# Nanobody variants against ThiS

The target is the sulfur carrier protein ThiS from Pseudomonadota.

Target sequence: MPARALTSPPAVTVTVTLNGEALQVRAGTTLADVLAQRGIDPKSVATAVNAEFVPRTARAATVLRTNDSITTFQAIVGG

Starting nanobody, numbered sequentially along the chain: EVQLQESGGGLVQAGGSLRLSCAASGSLEGYDIFGWYRQAPGKQREVVAVIFSDGVAFYVDSVKGRFTISRDNAKNTVYLQMNSLKPEDTAVYYCNVQSEYDPELREWGKGTLVTVSS

Backbone model:
């Protein structure tokens, strides 16, 4: 759209990592969205973003940014 | 308001063990996630282990099989048993309490230094 070309359009995707694997997601994608896209049962894992634990209920409010590092952890005793 | 006091840090040789304690004072109402983090010099603070109020625990891969997080509800205390310590485990270790349901309920301890010498 020419009128919107007065500024560069925002990036459509950002690059994050999931357990070390590079992943491109749309701008505005949340941690909860990434788990759903990968078919990961949200109750089966704990998660951290940039090495900080993110509770399950906070995942939908955690908007991912370029170079965010996502780590998933499995329960030792099958929780 | 809850206050957290860590203890048990110190200097230990590689291969050795330490047990960290985190005593909570005040009400833990609303807090259901208890954790240990560490911050090595020049690095960001990172989660090490968390335990939920139901006893389910999670560990980062670098400590899995060597560290054990546990709770004593009667004493309002969280522990981190650290075995087979390595120099790369050297860090200030922080206790943390959080709520699964209210992200503004989060409290940090002041930290305890663990130094692992080769």
């Amino acid at each position: 759209m020419p009128a919107r070309a007065l500024t560069s359009p925002p990036a459509v995707t950002v690059t994050v990592t999931l357990n070390g694997e590079a992943l491109q997601v749309r701008a505005g994608t949340t941690l909860a969205d990434v788990l759903a896209q990968r078919g990961i049962d949200p109750k089966s894992v704990a998660t951290a973003v940039n090495a900080e634990f993110v509770p399950r209920t906070a995942r939908a409010a955690t908007v991912l940014r370029t170079n965010d590092s996502i780590t998933t952890f499995q329960a030792i005793v099958g929780g | 308001e809850v206050q957290l006091q860590e203890s048990g840090g110190g200097l230990v040789q590689a291969g050795g063990s330490l047990r960290l304690s985190c005593a909570a004072s005040g009400s833990l109402e609303g807090y259901d996630i208890f954790g240990w983090y560490r911050q090595a010099p020049g690095k960001q603070r990172e989660v090490v282990a968390v335990i939920f109020s139901d006893g389910v625990a999670f560990y980062v891969d670098s400590v899995k099989g060597r560290f054990t997080i546990s709770r004593d509800n009667a004493k309002n205390t969280v522990y981190l048993q650290m075995n087979s310590l390595k120099p790369e485990d050297t860090a200030v270790y922080y206790c943390n309490v959080q709520s699964e349901y209210d992200p503004e309920l989060r409290e940090w301890g002041k930290g305890t230094l663990v130094t692992v010498s080769s």

All structures and binding effects described here come from computation, not from experiment.

## Along the target's strands and Phe53

What does V56T, in the binder's CDR2, do?

Prediction: The variant ranks better and becomes the current lead. Valine and threonine both just graze target Ala75, so the contacts do not explain the gain. A polar side chain may suit this lightly engaged position.

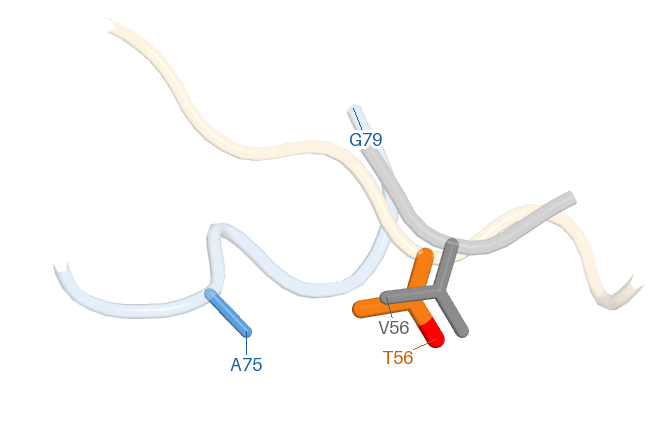
V56T near target Ala75 and Gly79, with the old side chain in gray, the new one in orange and target residues in blue. The close-ups each come from a single predicted structure, whose polar contacts are dashed; the text counts only contacts that most of the models share.

How does I33Q, in CDR1, compare with the current lead?

Prediction: It is a far poorer predicted binder. Binder Ile33 rests against target Phe53 and Pro55, whereas the glutamine variant cannot be placed on the target with confidence. A polar amide is probably a poor partner for these nonpolar rings.

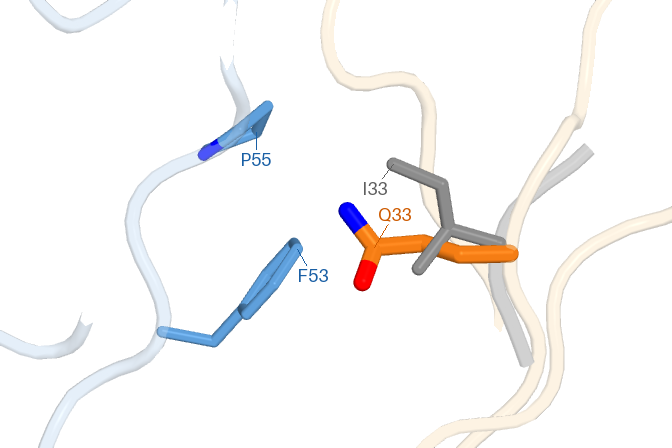
I33Q, laid onto the earlier design's pose, with target Phe53 and Pro55.

What follows from F58M in CDR2?

Prediction: This change ranks worse. Binder Phe58 lies across target Val45, Ala46, Phe73, Gln74 and Ala75, and methionine reaches the same residues. In this lead, a flexible chain may fit them less snugly than a rigid ring.

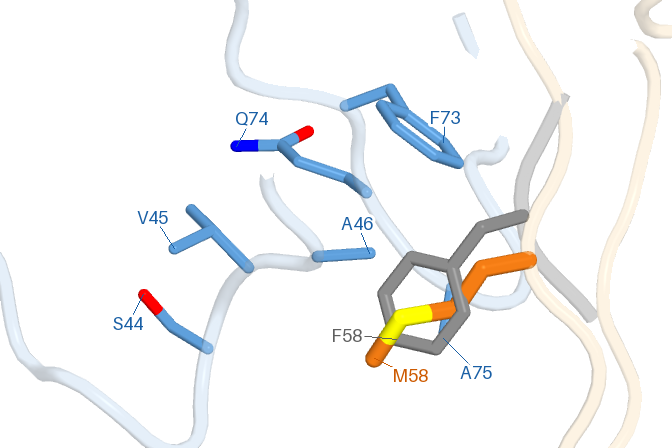
F58M with target Val45, Ala46, Phe73, Gln74 and Ala75.

What happens with A57L, also in CDR2?

Prediction: The variant ranks far worse. Binder Ala57 makes a backbone-to-backbone hydrogen bond with target Ile76, and with leucine no reliable pose emerges. The larger side chain may keep the two backbones from meeting.

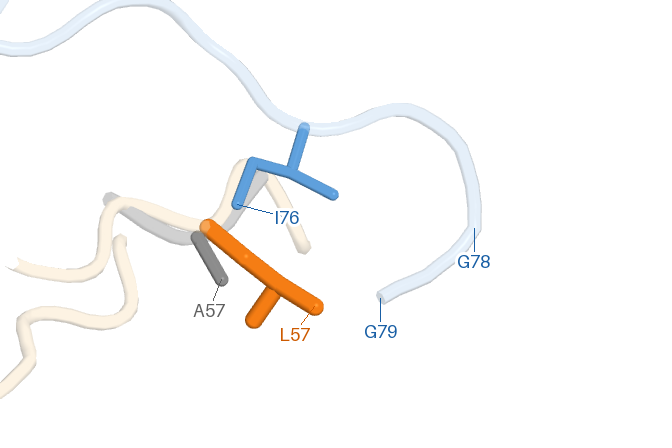
A57L with target Ile76, Gly78 and Gly79.

How does F58T fare?

Prediction: It is a poorer predicted binder. Of the target residues that the ring covers, threonine packs only against Ala46, though it adds a hydrogen bond to the backbone of Gln74. Binder Lys64 also loses touch with target Ile76. Here the new bond apparently does not repay the lost packing.

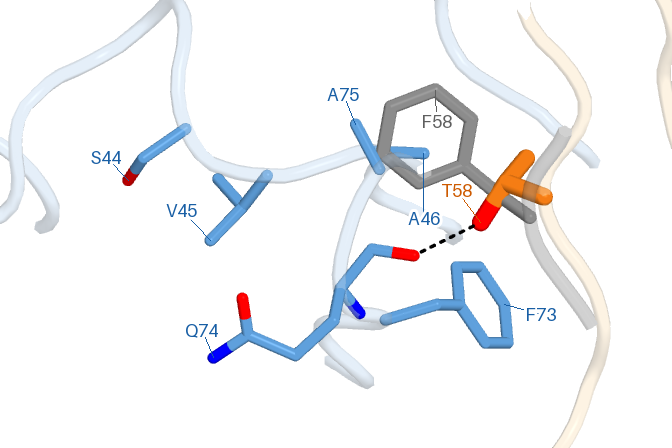
F58T with target Val45, Ala46, Phe73, Gln74 and Ala75.

What is the effect of Y59P in CDR2?

Prediction: The variant is a better predicted binder, and Y59P joins V56T in the current lead. Tyrosine and proline both sit against target Ile76. Proline restricts the backbone and may steady this stretch of the binder, although the contacts alone show no reason for the gain.

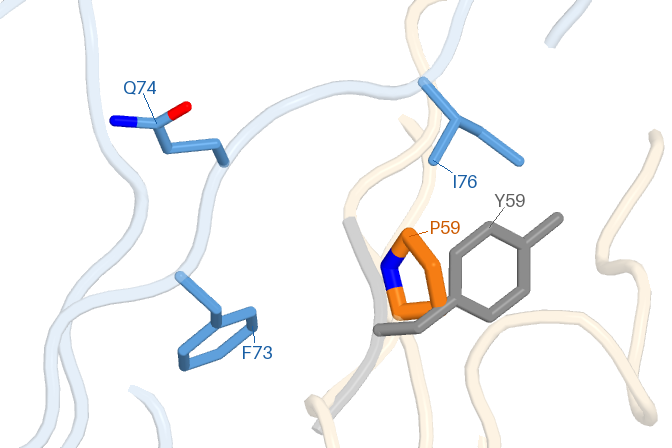
Y59P with target Phe73, Gln74 and Ile76.

With binder Pro59 in place, what does F58S do?

Prediction: It ranks worse, so the current lead keeps Phe58. Serine retains packing only with target Phe73 and hydrogen-bonds to the backbone of Gln74. Binder Thr56 settles against target Ala75, while binder Lys64 leaves target Ile76. In this setting, the new contacts seem not to make up for the ring.

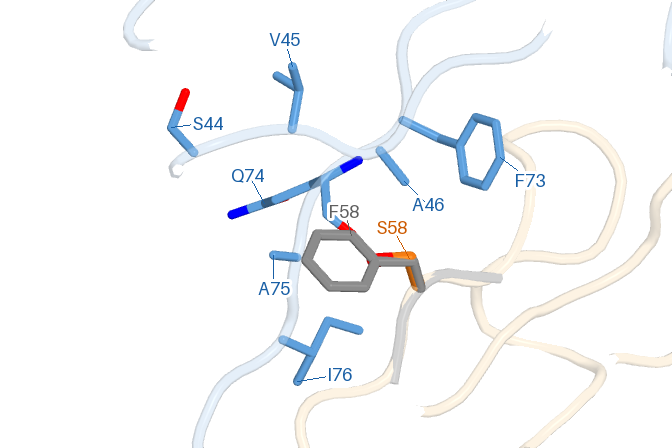
F58S with target Val45, Ala46 and Phe73 through Ile76.

## Around the target's Phe53 to Thr57

What does E100N, in CDR3, bring?

Prediction: The result is a poorer predicted binder. Binder Glu100 forms a salt bridge with target Arg56, and its backbone hydrogen-bonds to target Thr57. Neutral asparagine keeps the backbone bond but trades the bridge for contact with target Pro55 and a hydrogen bond to the Arg56 backbone. Binder Tyr101 also comes away from target Thr57, and either loss could contribute.

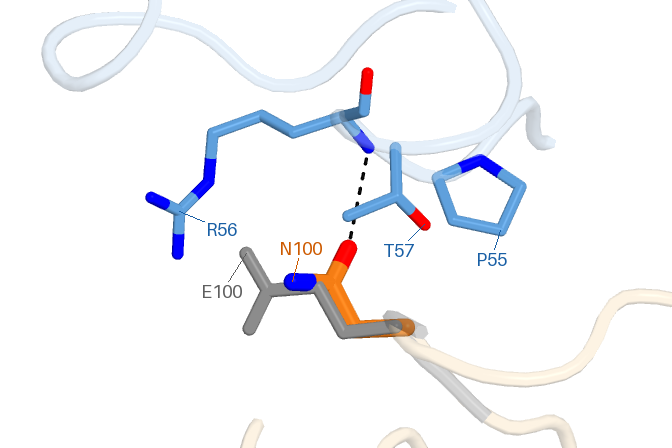
E100N with target Pro55, Arg56 and Thr57.

How does F52E, in the binder's CDR2, compare?

Prediction: This variant ranks better, and F52E is carried forward in the current lead. Binder Phe52 packs against target Phe53. Glutamate gives that up and forms a salt bridge with target Arg56, taking over from binder Glu100. Reaching the positively charged arginine from this position may be worth more than the ring contact.

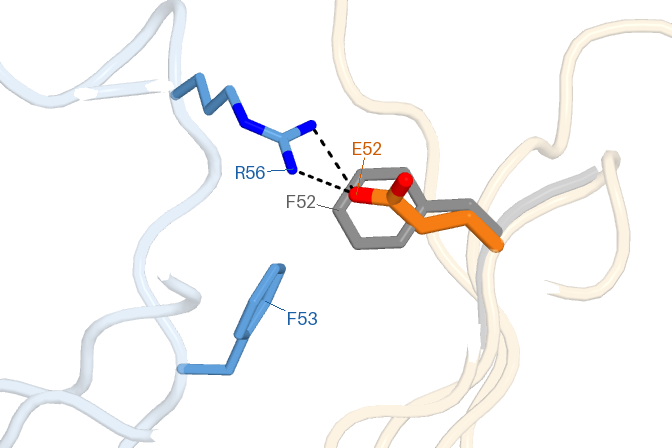
F52E with target Phe53 and Arg56.

What happens when E100D shortens the acidic side chain in CDR3?

Prediction: It ranks worse. Binder Glu100 now rests against target Thr57 as well as bonding to it through the backbone. Aspartate keeps the bond and loses the packing, while gaining a salt bridge with target Arg56 and a hydrogen bond to that residue's backbone. Extra polar contacts do not guarantee a better prediction.

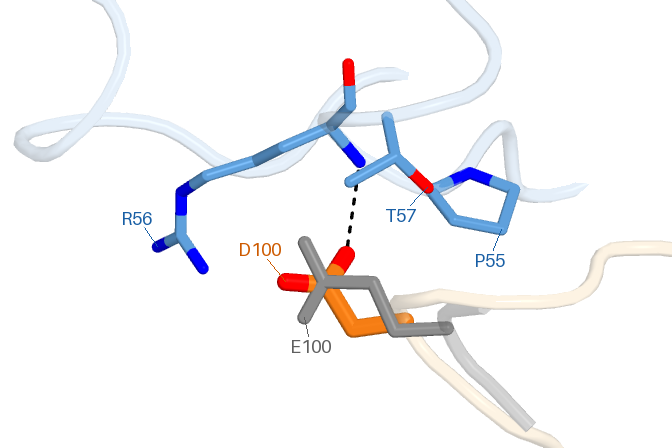
E100D with target Pro55, Arg56 and Thr57.

What does the neighboring change S99A do?

Prediction: The variant ranks about the same and is not kept. Binder Ser99 only brushes target Pro55, and alanine makes no lasting contact. Binder Gln98 shifts from target Phe53 to Pro55. The serine hydroxyl appears to contribute little.

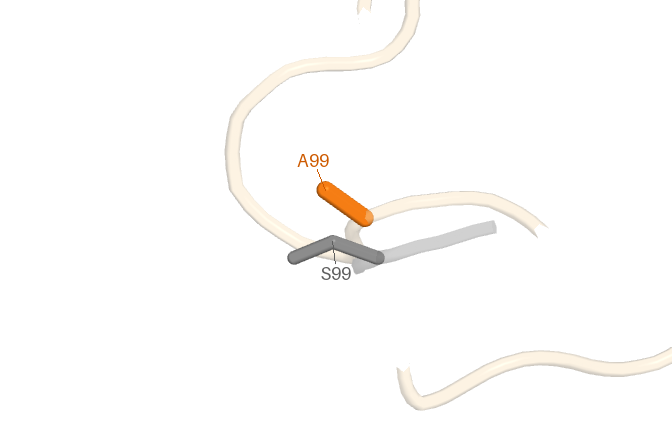
S99A, with no target residue close enough to be drawn.

How does G55F, in the binder's CDR2, fare?

Prediction: It is neither a better nor a poorer predicted binder, and the current lead keeps glycine. Neither residue stays in contact with the target, so the added ring presumably has nothing to grip.

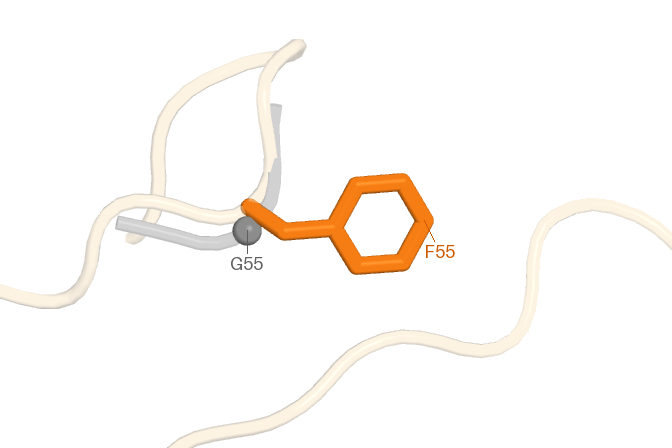
G55F, with no target residue near enough to be shown.

What comes of V50F in CDR2?

Prediction: This is a far poorer predicted binder. Binder Val50 sits against target Phe53, and the phenylalanine variant has no dependable placement on the target. The space beside Phe53 probably cannot hold so large a side chain.

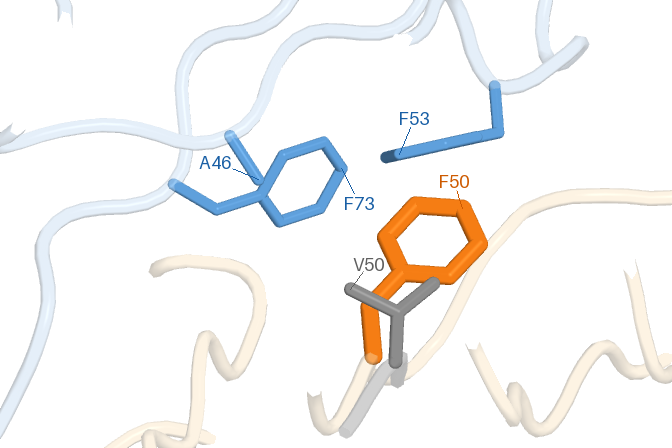
V50F with target Ala46, Phe53 and Phe73.

What is the effect of E100Y?

Prediction: The change ranks worse. Tyrosine keeps the backbone hydrogen bond and the packing with target Thr57, and extends over target Pro55 and Arg56. Binder Gln98 loses its contact with target Phe53. Broader coverage does not help, and the contacts offer no clear reason.

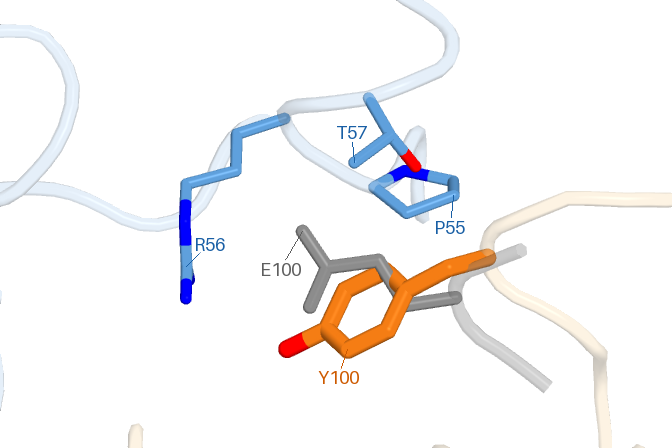
E100Y with target Pro55, Arg56 and Thr57.

How does E52Y compare with the current lead?

Prediction: It ranks about level, so binder Glu52 stays. Tyrosine replaces the salt bridge with packing against target Phe53 and Arg56. Binder Glu100 resumes its bridge to Arg56, and binder Val47 gains contact with Phe53. Glutamate and tyrosine both reach Arg56, as the original phenylalanine did not, which may be why they do similarly well.

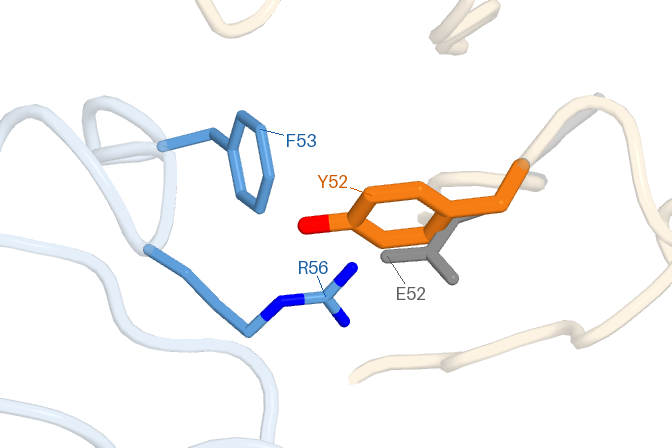
E52Y with target Phe53 and Arg56.

What does E100L do?

Prediction: It gives a poorer predicted binder. Leucine preserves the backbone hydrogen bond to target Thr57 but loses the packing there. Since asparagine, aspartate and tyrosine also rank below glutamate, binder position 100 may need both its length and its charge.

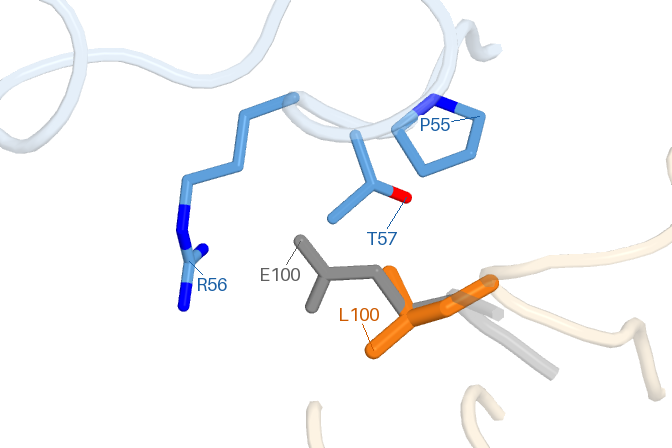
E100L with target Pro55, Arg56 and Thr57.

## The binder's CDR2 face

What follows from T56N?

Prediction: The ranking is essentially unchanged, and the current lead keeps threonine. Binder Thr56 skims target Ala75, whereas asparagine holds no steady contact, and binder Gln98 slips off target Phe53. This fits the idea that polarity matters more here than the faint touch on Ala75.

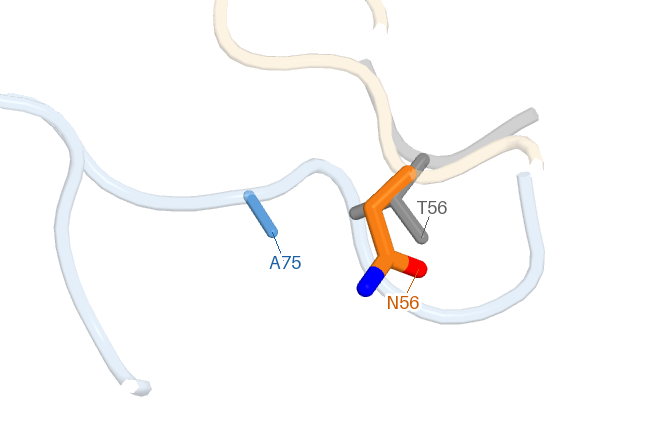
T56N with target Ala75.

With binder Glu52 in place, what does F58S do?

Prediction: The variant ranks better and becomes the current lead. Of the ring's contacts, serine keeps only target Phe73. Binder Thr56 closes onto target Ala75, and binder Lys64 exchanges packing on target Ile76 for a hydrogen bond to Gln74. Binder Val47 and Gln98 lose contact with target Phe73 and Phe53, respectively.

The same change ranked worse earlier, and the two backgrounds differ only by F52E. The Lys64 bond, absent then, may help, but the contacts do not show how binder position 52 would bring it about.

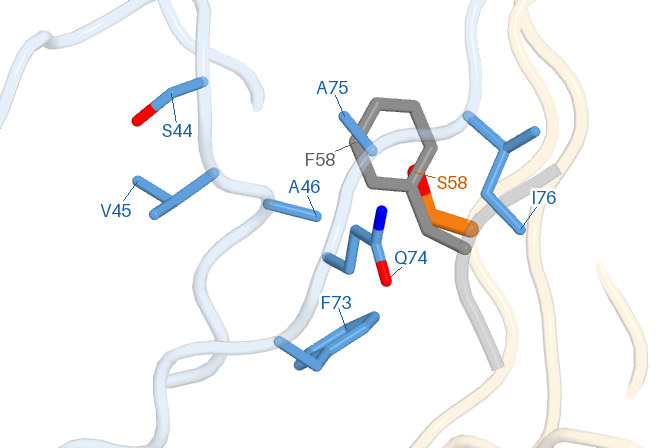
F58S with target Val45, Ala46 and Phe73 through Ile76.

How does V50L fare?

Prediction: It ranks far worse. Binder Val50 nestles against target Phe53, while the leucine variant yields no trustworthy pose. Like phenylalanine, leucine is nonpolar but larger than valine, which suggests a tight size limit.

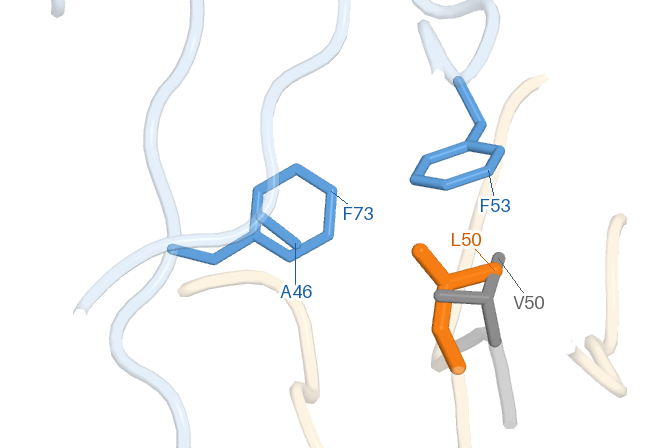
V50L with target Ala46, Phe53 and Phe73.

## The whole interface

The best design overall carries F52E, V56T, F58S and Y59P. It is a far better predicted binder than the starting nanobody, and its interface is modelled with confidence.

Final sequence: EVQLQESGGGLVQAGGSLRLSCAASGSLEGYDIFGWYRQAPGKQREVVAVIESDGTASPVDSVKGRFTISRDNAKNTVYLQMNSLKPEDTAVYYCNVQSEYDPELREWGKGTLVTVSS

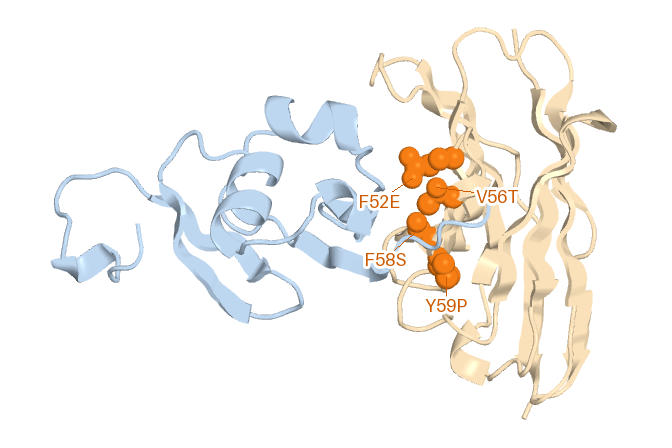
The final complex, with the target in pale blue, the binder in pale orange and the side chains that differ from the start as orange spheres.

## What the predictions favor against ThiS

At target Phe53 and Pro55, the predictions favor closely fitted nonpolar side chains: binder Ile33 against both, and Val50 against Phe53. The untested binder residues Tyr37, Val47 and Arg106 support this region. Tyr37 hydrogen-bonds to the Phe53 backbone, Val47 pairs its backbone with that of target Ala51, and Arg106 forms a salt bridge with target Glu52.

Along target Phe73 to Val77, they favor a small binder Ala57, whose backbone bonds to Ile76, with Pro59 packed against that same residue. Binder position 56 suits a small polar side chain, and Thr56 ends up against target Ala75 and Val77. Binder Ser58 and Val60 meet target Phe73, while Lys64 bonds to target Gln74. Serine at 58 is favored over phenylalanine only in the background containing F52E.

Near target Arg56 and Thr57, they favor glutamate at binder position 100, which rests against Thr57 along with Tyr101. Glutamate or tyrosine suits binder position 52, although Glu52's salt bridge is not among the final model's contacts.

The predictions argue most strongly against extra bulk at binder positions 50 and 57 and a polar glutamine at 33. They also disfavor every replacement tried for Glu100, and show no benefit from the changes at binder positions 55 and 99, which hardly reach the target.